Student: A valine on one helix of my target, a FaeA/PapI family transcriptional regulator, lies among polar neighbors and faces a nanobody binder.

The target sequence is: MNTSSLLPWPQPAHSYNSEQTRLNHKMMTILNVIVNADKDGVTTRHVSDQCDMSIYSARNWLMKLEEEGHIHHETVGTRKTLWFLNRD

The starting nanobody is: EVQLVESGGGVVQPGGSLRLSCVASRIDVGLTIMAWYRQTPGNQRDWLATINLDGNSNYADSVKGRFTVSRDNAKNTVYLQMNSLRPEDTALYYCRDLINRYWGQGTLVTVSS

Here is the predicted structure of the unmutated complex.
């Protein structure tokens, strides 16, 4: 079963932007958390907590969002990863 | 094709106000993350404001308290209300769909003393 059918966001039958309609509920929920953090960024744990998912699942979704160019990460100190919305 | 069309720019005195509009076609402004940017000659586009999926907004420090972003889903339009304008606000103003990475063509705001 396609998990995208459970999204709270509307899913049009025909999309002007078919690639945008491929962002599932989890990806959109994560983006919303990152946007709300503004310039402070979010840790992977903050995402996992806010989006009610395992830290492993959150990391995988965050890496996919970064691969698609929606977010980027920075390492703070030796081990802290912060995720930020791409604005450029 | 997706189009973002900004309007509402013009010439205004310092301390004045303008409201910019961004009318979108072929995307739903309520299902994406919309933002406003501005650009002066020789510089990169500077982020100003973002309106997210749940309607919350964020602002660059340079405009916080003076500019307000809002959205009217029925008109598929995003607005930037600009108050207390200063000469340094003179720029070409763009709206952008951050998720789908579309830009408008811009509307010019000139704040002249």
């Amino acid at each position: 079963m396609n998990t995208s059918s459970l999204l709270p966001w509307p899913q049009p039958a025909h999309s002007y932007n078919s690639e945008q309609t491929r962002l599932n509920h989890k990806m959109m929920t994560i983006l919303n958390v990152i946007v709300n953090a503004d310039k402070d960024g979010v840790t992977t744990r903050h995402v996992s907590d806010q989006c009610d998912m395992s830290i492993y699942s959150a990391r995988n979704w965050l890496m996919k969002l970064e691969e698609e160019g929606h977010i980027h990460h920075e390492t703070v100190g030796t081990r802290k990863t912060l995720w930020f919305l791409n604005r450029d | 094709e997706v189009q973002l069309v900004e309007s509402g720019g013009g010439v205004v005195q310092p301390g004045g106000s303008l409201r910019l509009s961004c009318v979108a076609s072929r995307i739903d402004v309520g299902l994406t993350i919309m933002a406003w940017y501005r650009q002066t000659p020789g510089n990169q586009r500077d982020w100003l404001a973002t309106i997210n999926l749940d309607g919350n907004s964020n602002y660059a420090d340079s405009v916080k308290g003076r500019f307000t972003v809002s959205r009217d889903n029925a008109k598929n339009t995003v607005y930037l209300q600009m108050n207390s304008l200063r000469p340094e606000d003179t720029a070409l103003y763009y709206c952008r769909d951050l998720i789908n990475r579309y830009w408008g063509q811009g509307t010019l705001v000139t704040v002249s003393s």

How do they meet?

Tutor: That valine is V35, numbering sequentially along each chain rather than by an antibody scheme. The binder's CDR1 and CDR2 lie against its helix, while CDR3 reaches target Q20, L23, E68 and the tail at R87 and D88. All structures and outcomes here are predicted, and none is measured. Each trial is compared with the reference, the best design so far.

Student: How would binding shift if the binder took on N58I in CDR2?

Tutor: It would probably not shift, so the starting design remains the reference. N58 hydrogen-bonds to the backbone of target V35 and rests against D38. Isoleucine gives up that bond but packs on both residues, perhaps an even trade. The pose moves, and binder R96 loses its bond to target R87.

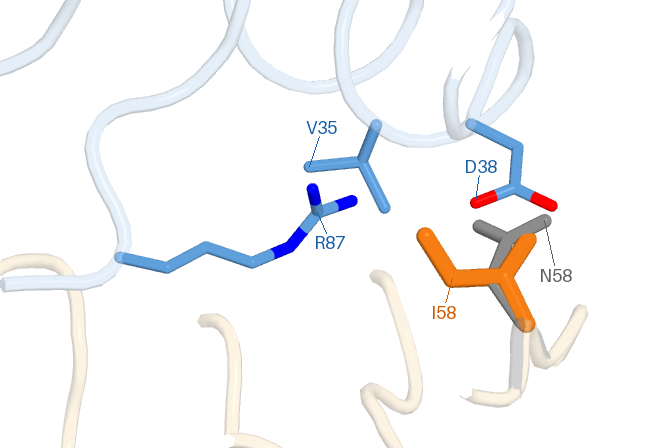
N58I near target V35, D38 and R87, with the old side chain gray, the new one orange and target residues blue. Dashes in these pictures mark polar contacts in a single prediction; the text goes by what most predictions agree on, which may be fewer bonds.

Student: Describe the change in predicted affinity from N52A, also in CDR2.

Tutor: Predicted affinity rises sharply, and this becomes the reference. Alanine keeps asparagine's contact with target V35 but loses its hydrogen bond to N36. In return, the backbones of binder L53 and D54 bond to target N32, and D54 packs against it. The smaller side chain probably lets the loop settle onto the helix.

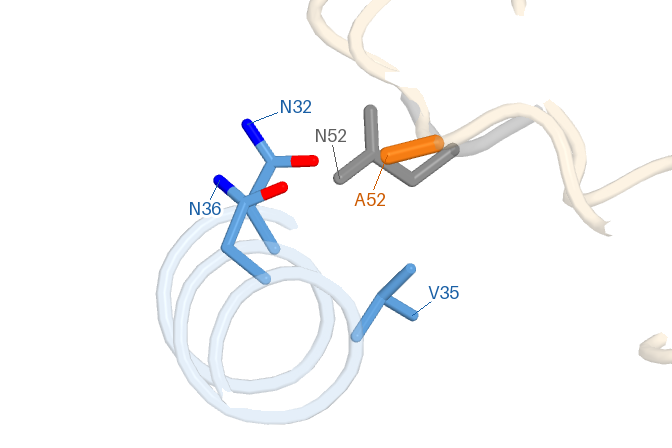
N52A with target N32, V35 and N36.

Student: Does the neighboring L53H mutation enhance affinity over the reference?

Tutor: No, predicted affinity is greatly diminished. Histidine keeps leucine's packing on target M28 and its backbone bond to N32, but the pose shifts and binder D54 loses its hold on N32. A polar ring may suit the greasy methionine less well.

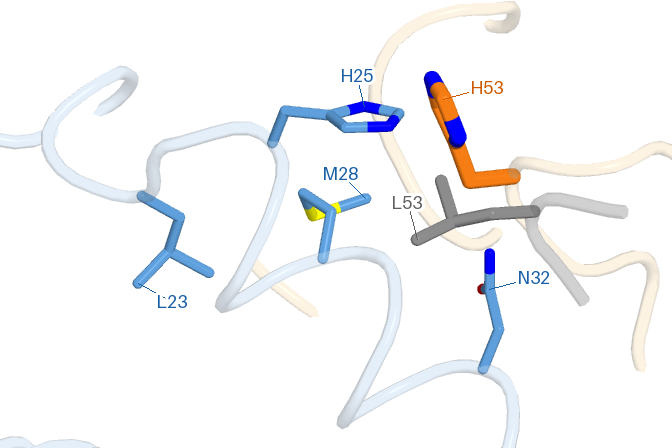
L53H with target L23, H25, M28 and N32.

Student: How would binding shift with N58I and Y59M together?

Tutor: It would probably strengthen, and both mutations join N52A in the reference. I58 replaces the backbone bond with packing across target V35, N36 and D38, while binder N56 gains a hydrogen bond to N36. Position 59 makes no lasting target contact as either residue. N58I alone was neutral before N52A, so neither mutation can take sole credit.

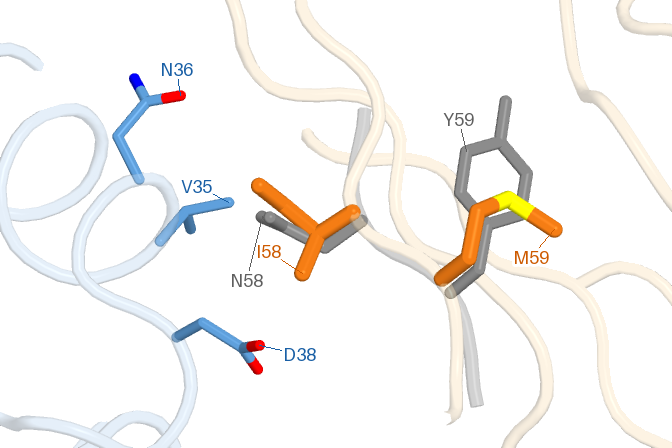
N58I and Y59M with target V35, N36 and D38.

Student: What happens to predicted affinity with I33M in CDR1?

Tutor: It falls steeply. Both side chains pack on target L31 and V35, so the contacts don't explain the drop. The pose moves, and a long, flexible methionine may fit less snugly than branched isoleucine.

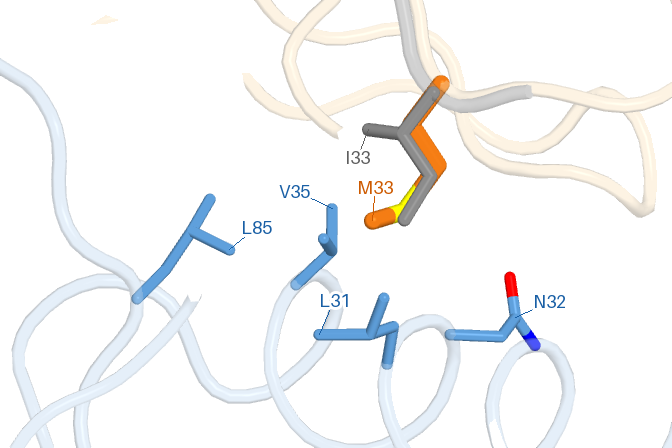
I33M with target L31, N32, V35 and L85.

Student: Does I99V in CDR3 enhance affinity?

Tutor: No, it is predicted to be comparable, and I99 stays. Isoleucine touches target L23 and H70; valine touches L23 and M28 in a shifted pose. Binder D54 loses its bonds to target N32, and binder I58 leaves N36, so those contacts alone cannot dictate the outcome.

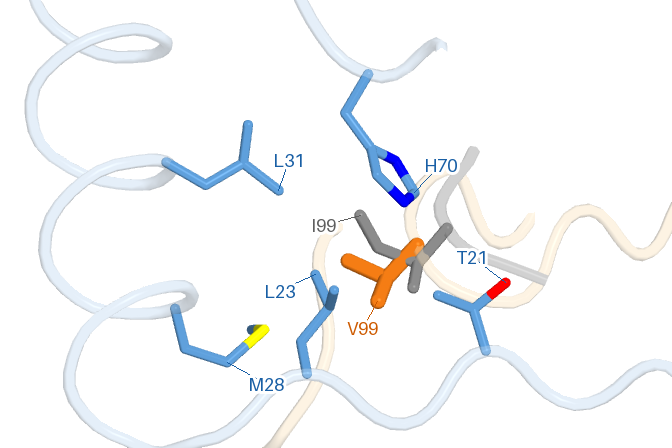
I99V with target T21, L23, M28, L31 and H70.

Student: How would binding shift with R101D in CDR3?

Tutor: It would likely weaken a great deal. Arginine hydrogen-bonds to the backbone of target E68, whereas aspartate only grazes target Y16. As the pose moves, binder R96 lets go of target D88, and binder N100 of target Q20. A short, negative side chain probably suits this acidic neighborhood poorly.

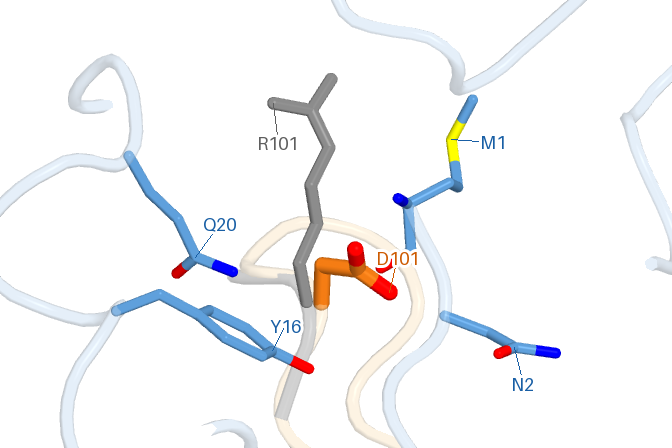
R101D with target M1, N2, Y16 and Q20.

Student: Describe the predicted effect of I58L.

Tutor: Predicted affinity falls. Isoleucine spans target V35, N36 and D38, but leucine reaches only D38, suggesting that the position of the branch matters. In the altered pose, binder R101 gains a bond to the backbone of target G69, while binder I99 leaves target H70.

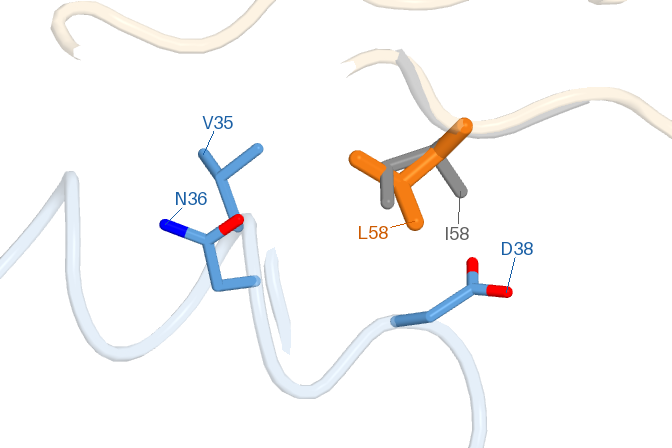
I58L with target V35, N36 and D38.

Student: Does R26A in CDR1 improve on the reference?

Tutor: No, predicted affinity is comparable, and R26 is kept. Neither residue holds a steady target contact here, which may explain the tolerance. The pose shifts, and binder I33, I58 and I99 each lose some packing without evident cost.

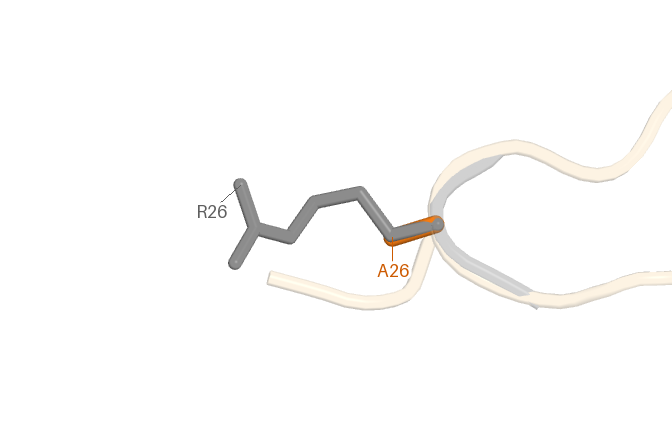
R26A, with no target residue near enough to draw.

Student: How would binding shift with I58Y and R101W together?

Tutor: It would likely weaken severely. The reference packs I58 on the target helix and bonds R101 to target E68, but this variant has no reliable pose to compare. Either bulky ring could be responsible.

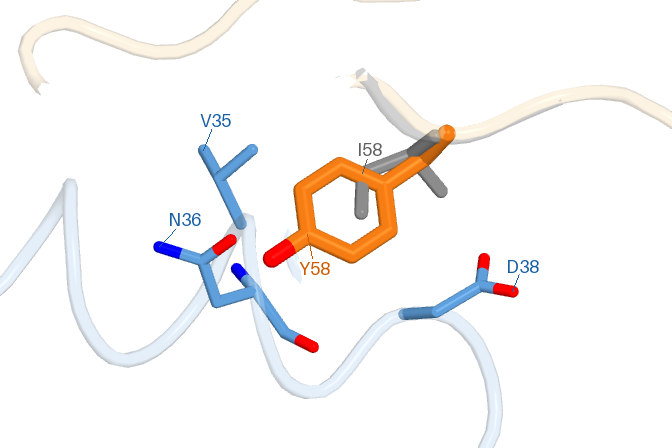
I58Y overlaid on the reference pose, with target V35, N36 and D38.

Student: What does R96G in CDR3 do to predicted affinity?

Tutor: It drops sharply. Arginine hydrogen-bonds to the backbone of target D88, the last residue of the chain. Glycine has no side chain to do that and may also loosen the loop, though the variant's placement is too uncertain to tell.

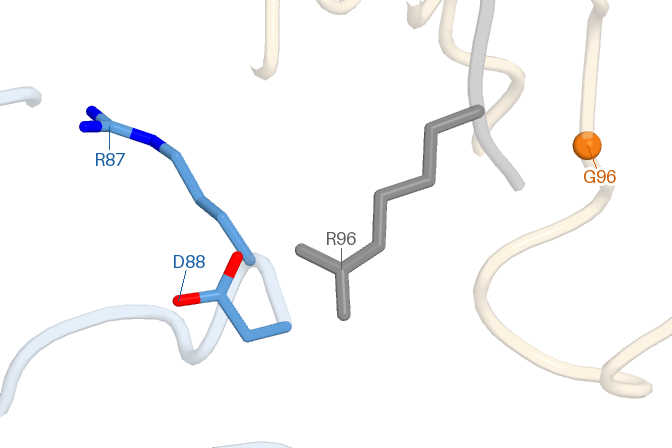
R96G with target R87 and D88.

Student: Does A52N, restoring the original residue, enhance affinity?

Tutor: No, predicted affinity is much diminished, and no dependable pose emerges. Alanine sits against target V35, where asparagine probably crowds the loop. This mirrors the earlier trial at 52, now with I58 and M59 present.

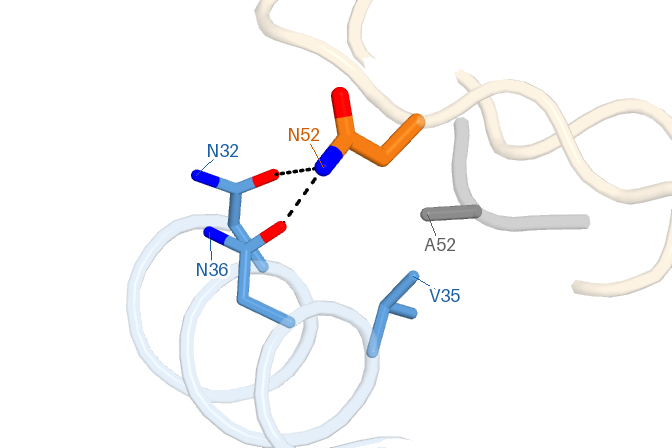
A52N with target N32, V35 and N36.

Student: How would binding shift with L98F and N100F in CDR3?

Tutor: It would likely weaken markedly. F98 packs on target L85, which leucine only brushes, and position 100 moves from target Q20 to S18. The pose changes, and binder D54 loses its backbone bond to target N32. The rings may displace the binder, but their effects cannot be separated.

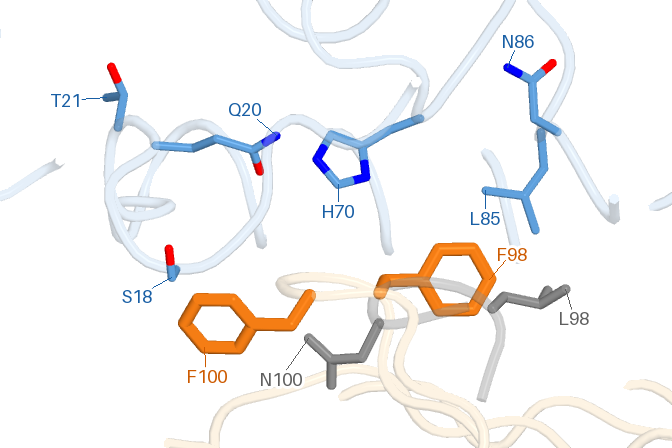
L98F and N100F with target S18, Q20, T21, H70, L85 and N86.

Student: Describe the change in predicted affinity from L53N.

Tutor: It falls a long way. Leucine lies against target M28 and N32, with its backbone bonded to N32; with asparagine, the binder cannot be placed reliably. Together with L53H, this suggests a need for a nonpolar side chain.

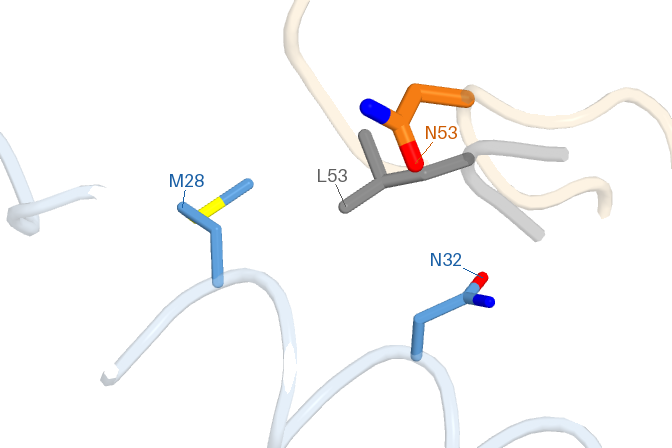
L53N overlaid on the reference pose, with target M28 and N32.

Student: Does R96N enhance affinity?

Tutor: No, predicted affinity is greatly diminished, with no trustworthy pose. Asparagine can donate hydrogen bonds, but it lacks the length and charge of the arginine that reaches target D88. Glycine lacks both too, so either property may matter.

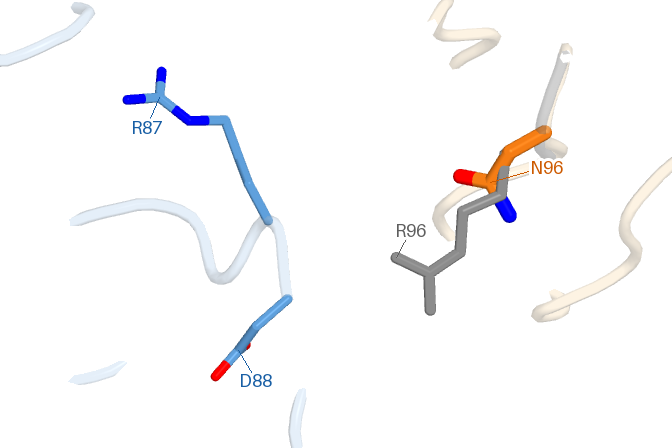
R96N overlaid on the reference pose, with target R87 and D88.

Student: How would binding shift if the binder took on L31E in CDR1 and I58N?

Tutor: It would likely weaken. Binder position 31 only skims target M28 as either residue. N58 regains the backbone bond to target V35 and still touches D38, but loses isoleucine's packing on V35 and N36. The pose shifts, breaking binder N56's bond to target N36, binder D54's backbone bond to N32 and binder N100's contact with Q20. Either mutation could contribute.

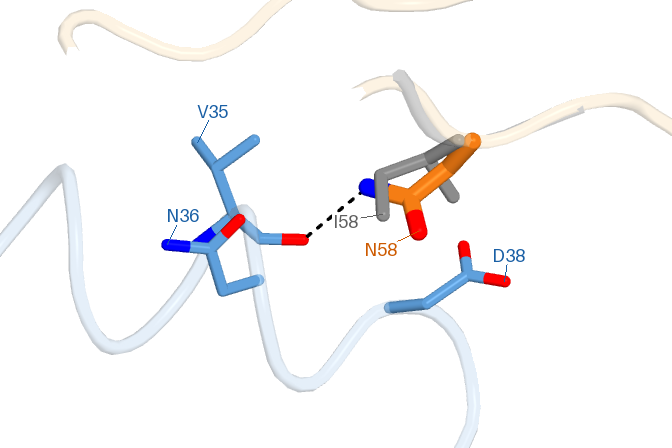
I58N with target V35, N36 and D38.

Student: Which design comes out best overall?

Tutor: The one carrying N52A, N58I and Y59M. It is predicted to bind far better than the start, with moderate confidence in its interface.

Its sequence is: EVQLVESGGGVVQPGGSLRLSCVASRIDVGLTIMAWYRQTPGNQRDWLATIALDGNSIMADSVKGRFTVSRDNAKNTVYLQMNSLRPEDTALYYCRDLINRYWGQGTLVTVSS

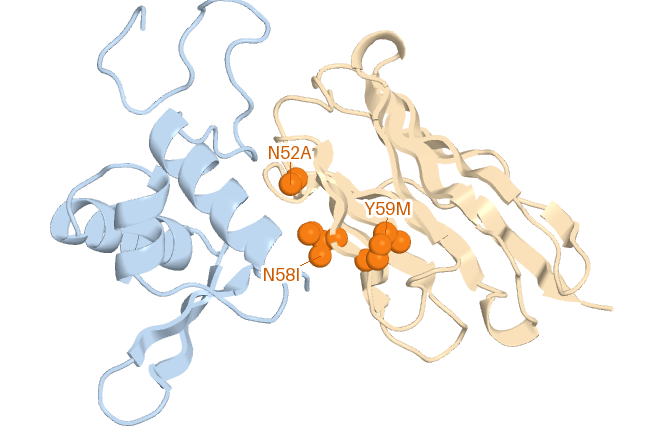
The final complex, with the target pale blue, the binder pale orange and the side chains that differ from the start as orange spheres.

Student: So what does this target want from a binder?

Tutor: The predictions favor a close fit along the target helix from M28 to N36. On the binder, that means a small alanine at 52, a nonpolar leucine at 53, and isoleucines at 33 and 58 against target V35, the latter alongside M59. Binder D54 and N56 supply hydrogen bonds to the helix's asparagines.

They also favor arginines at binder 96 and 101, reaching the backbones of target D88 and E68. Binder Y37 and W47 meet target R87, and binder D61 forms a salt bridge with target K39, though no trial changes those framework residues. Binder 26 tolerates alanine, and 99 tolerates valine.

The predictions argue against asparagine at 52, polar residues at 53, methionine at 33, leucine at 58, shortening R96 and making 101 acidic. Aromatic pairs at 58 and 101, or at 98 and 100, also fare poorly.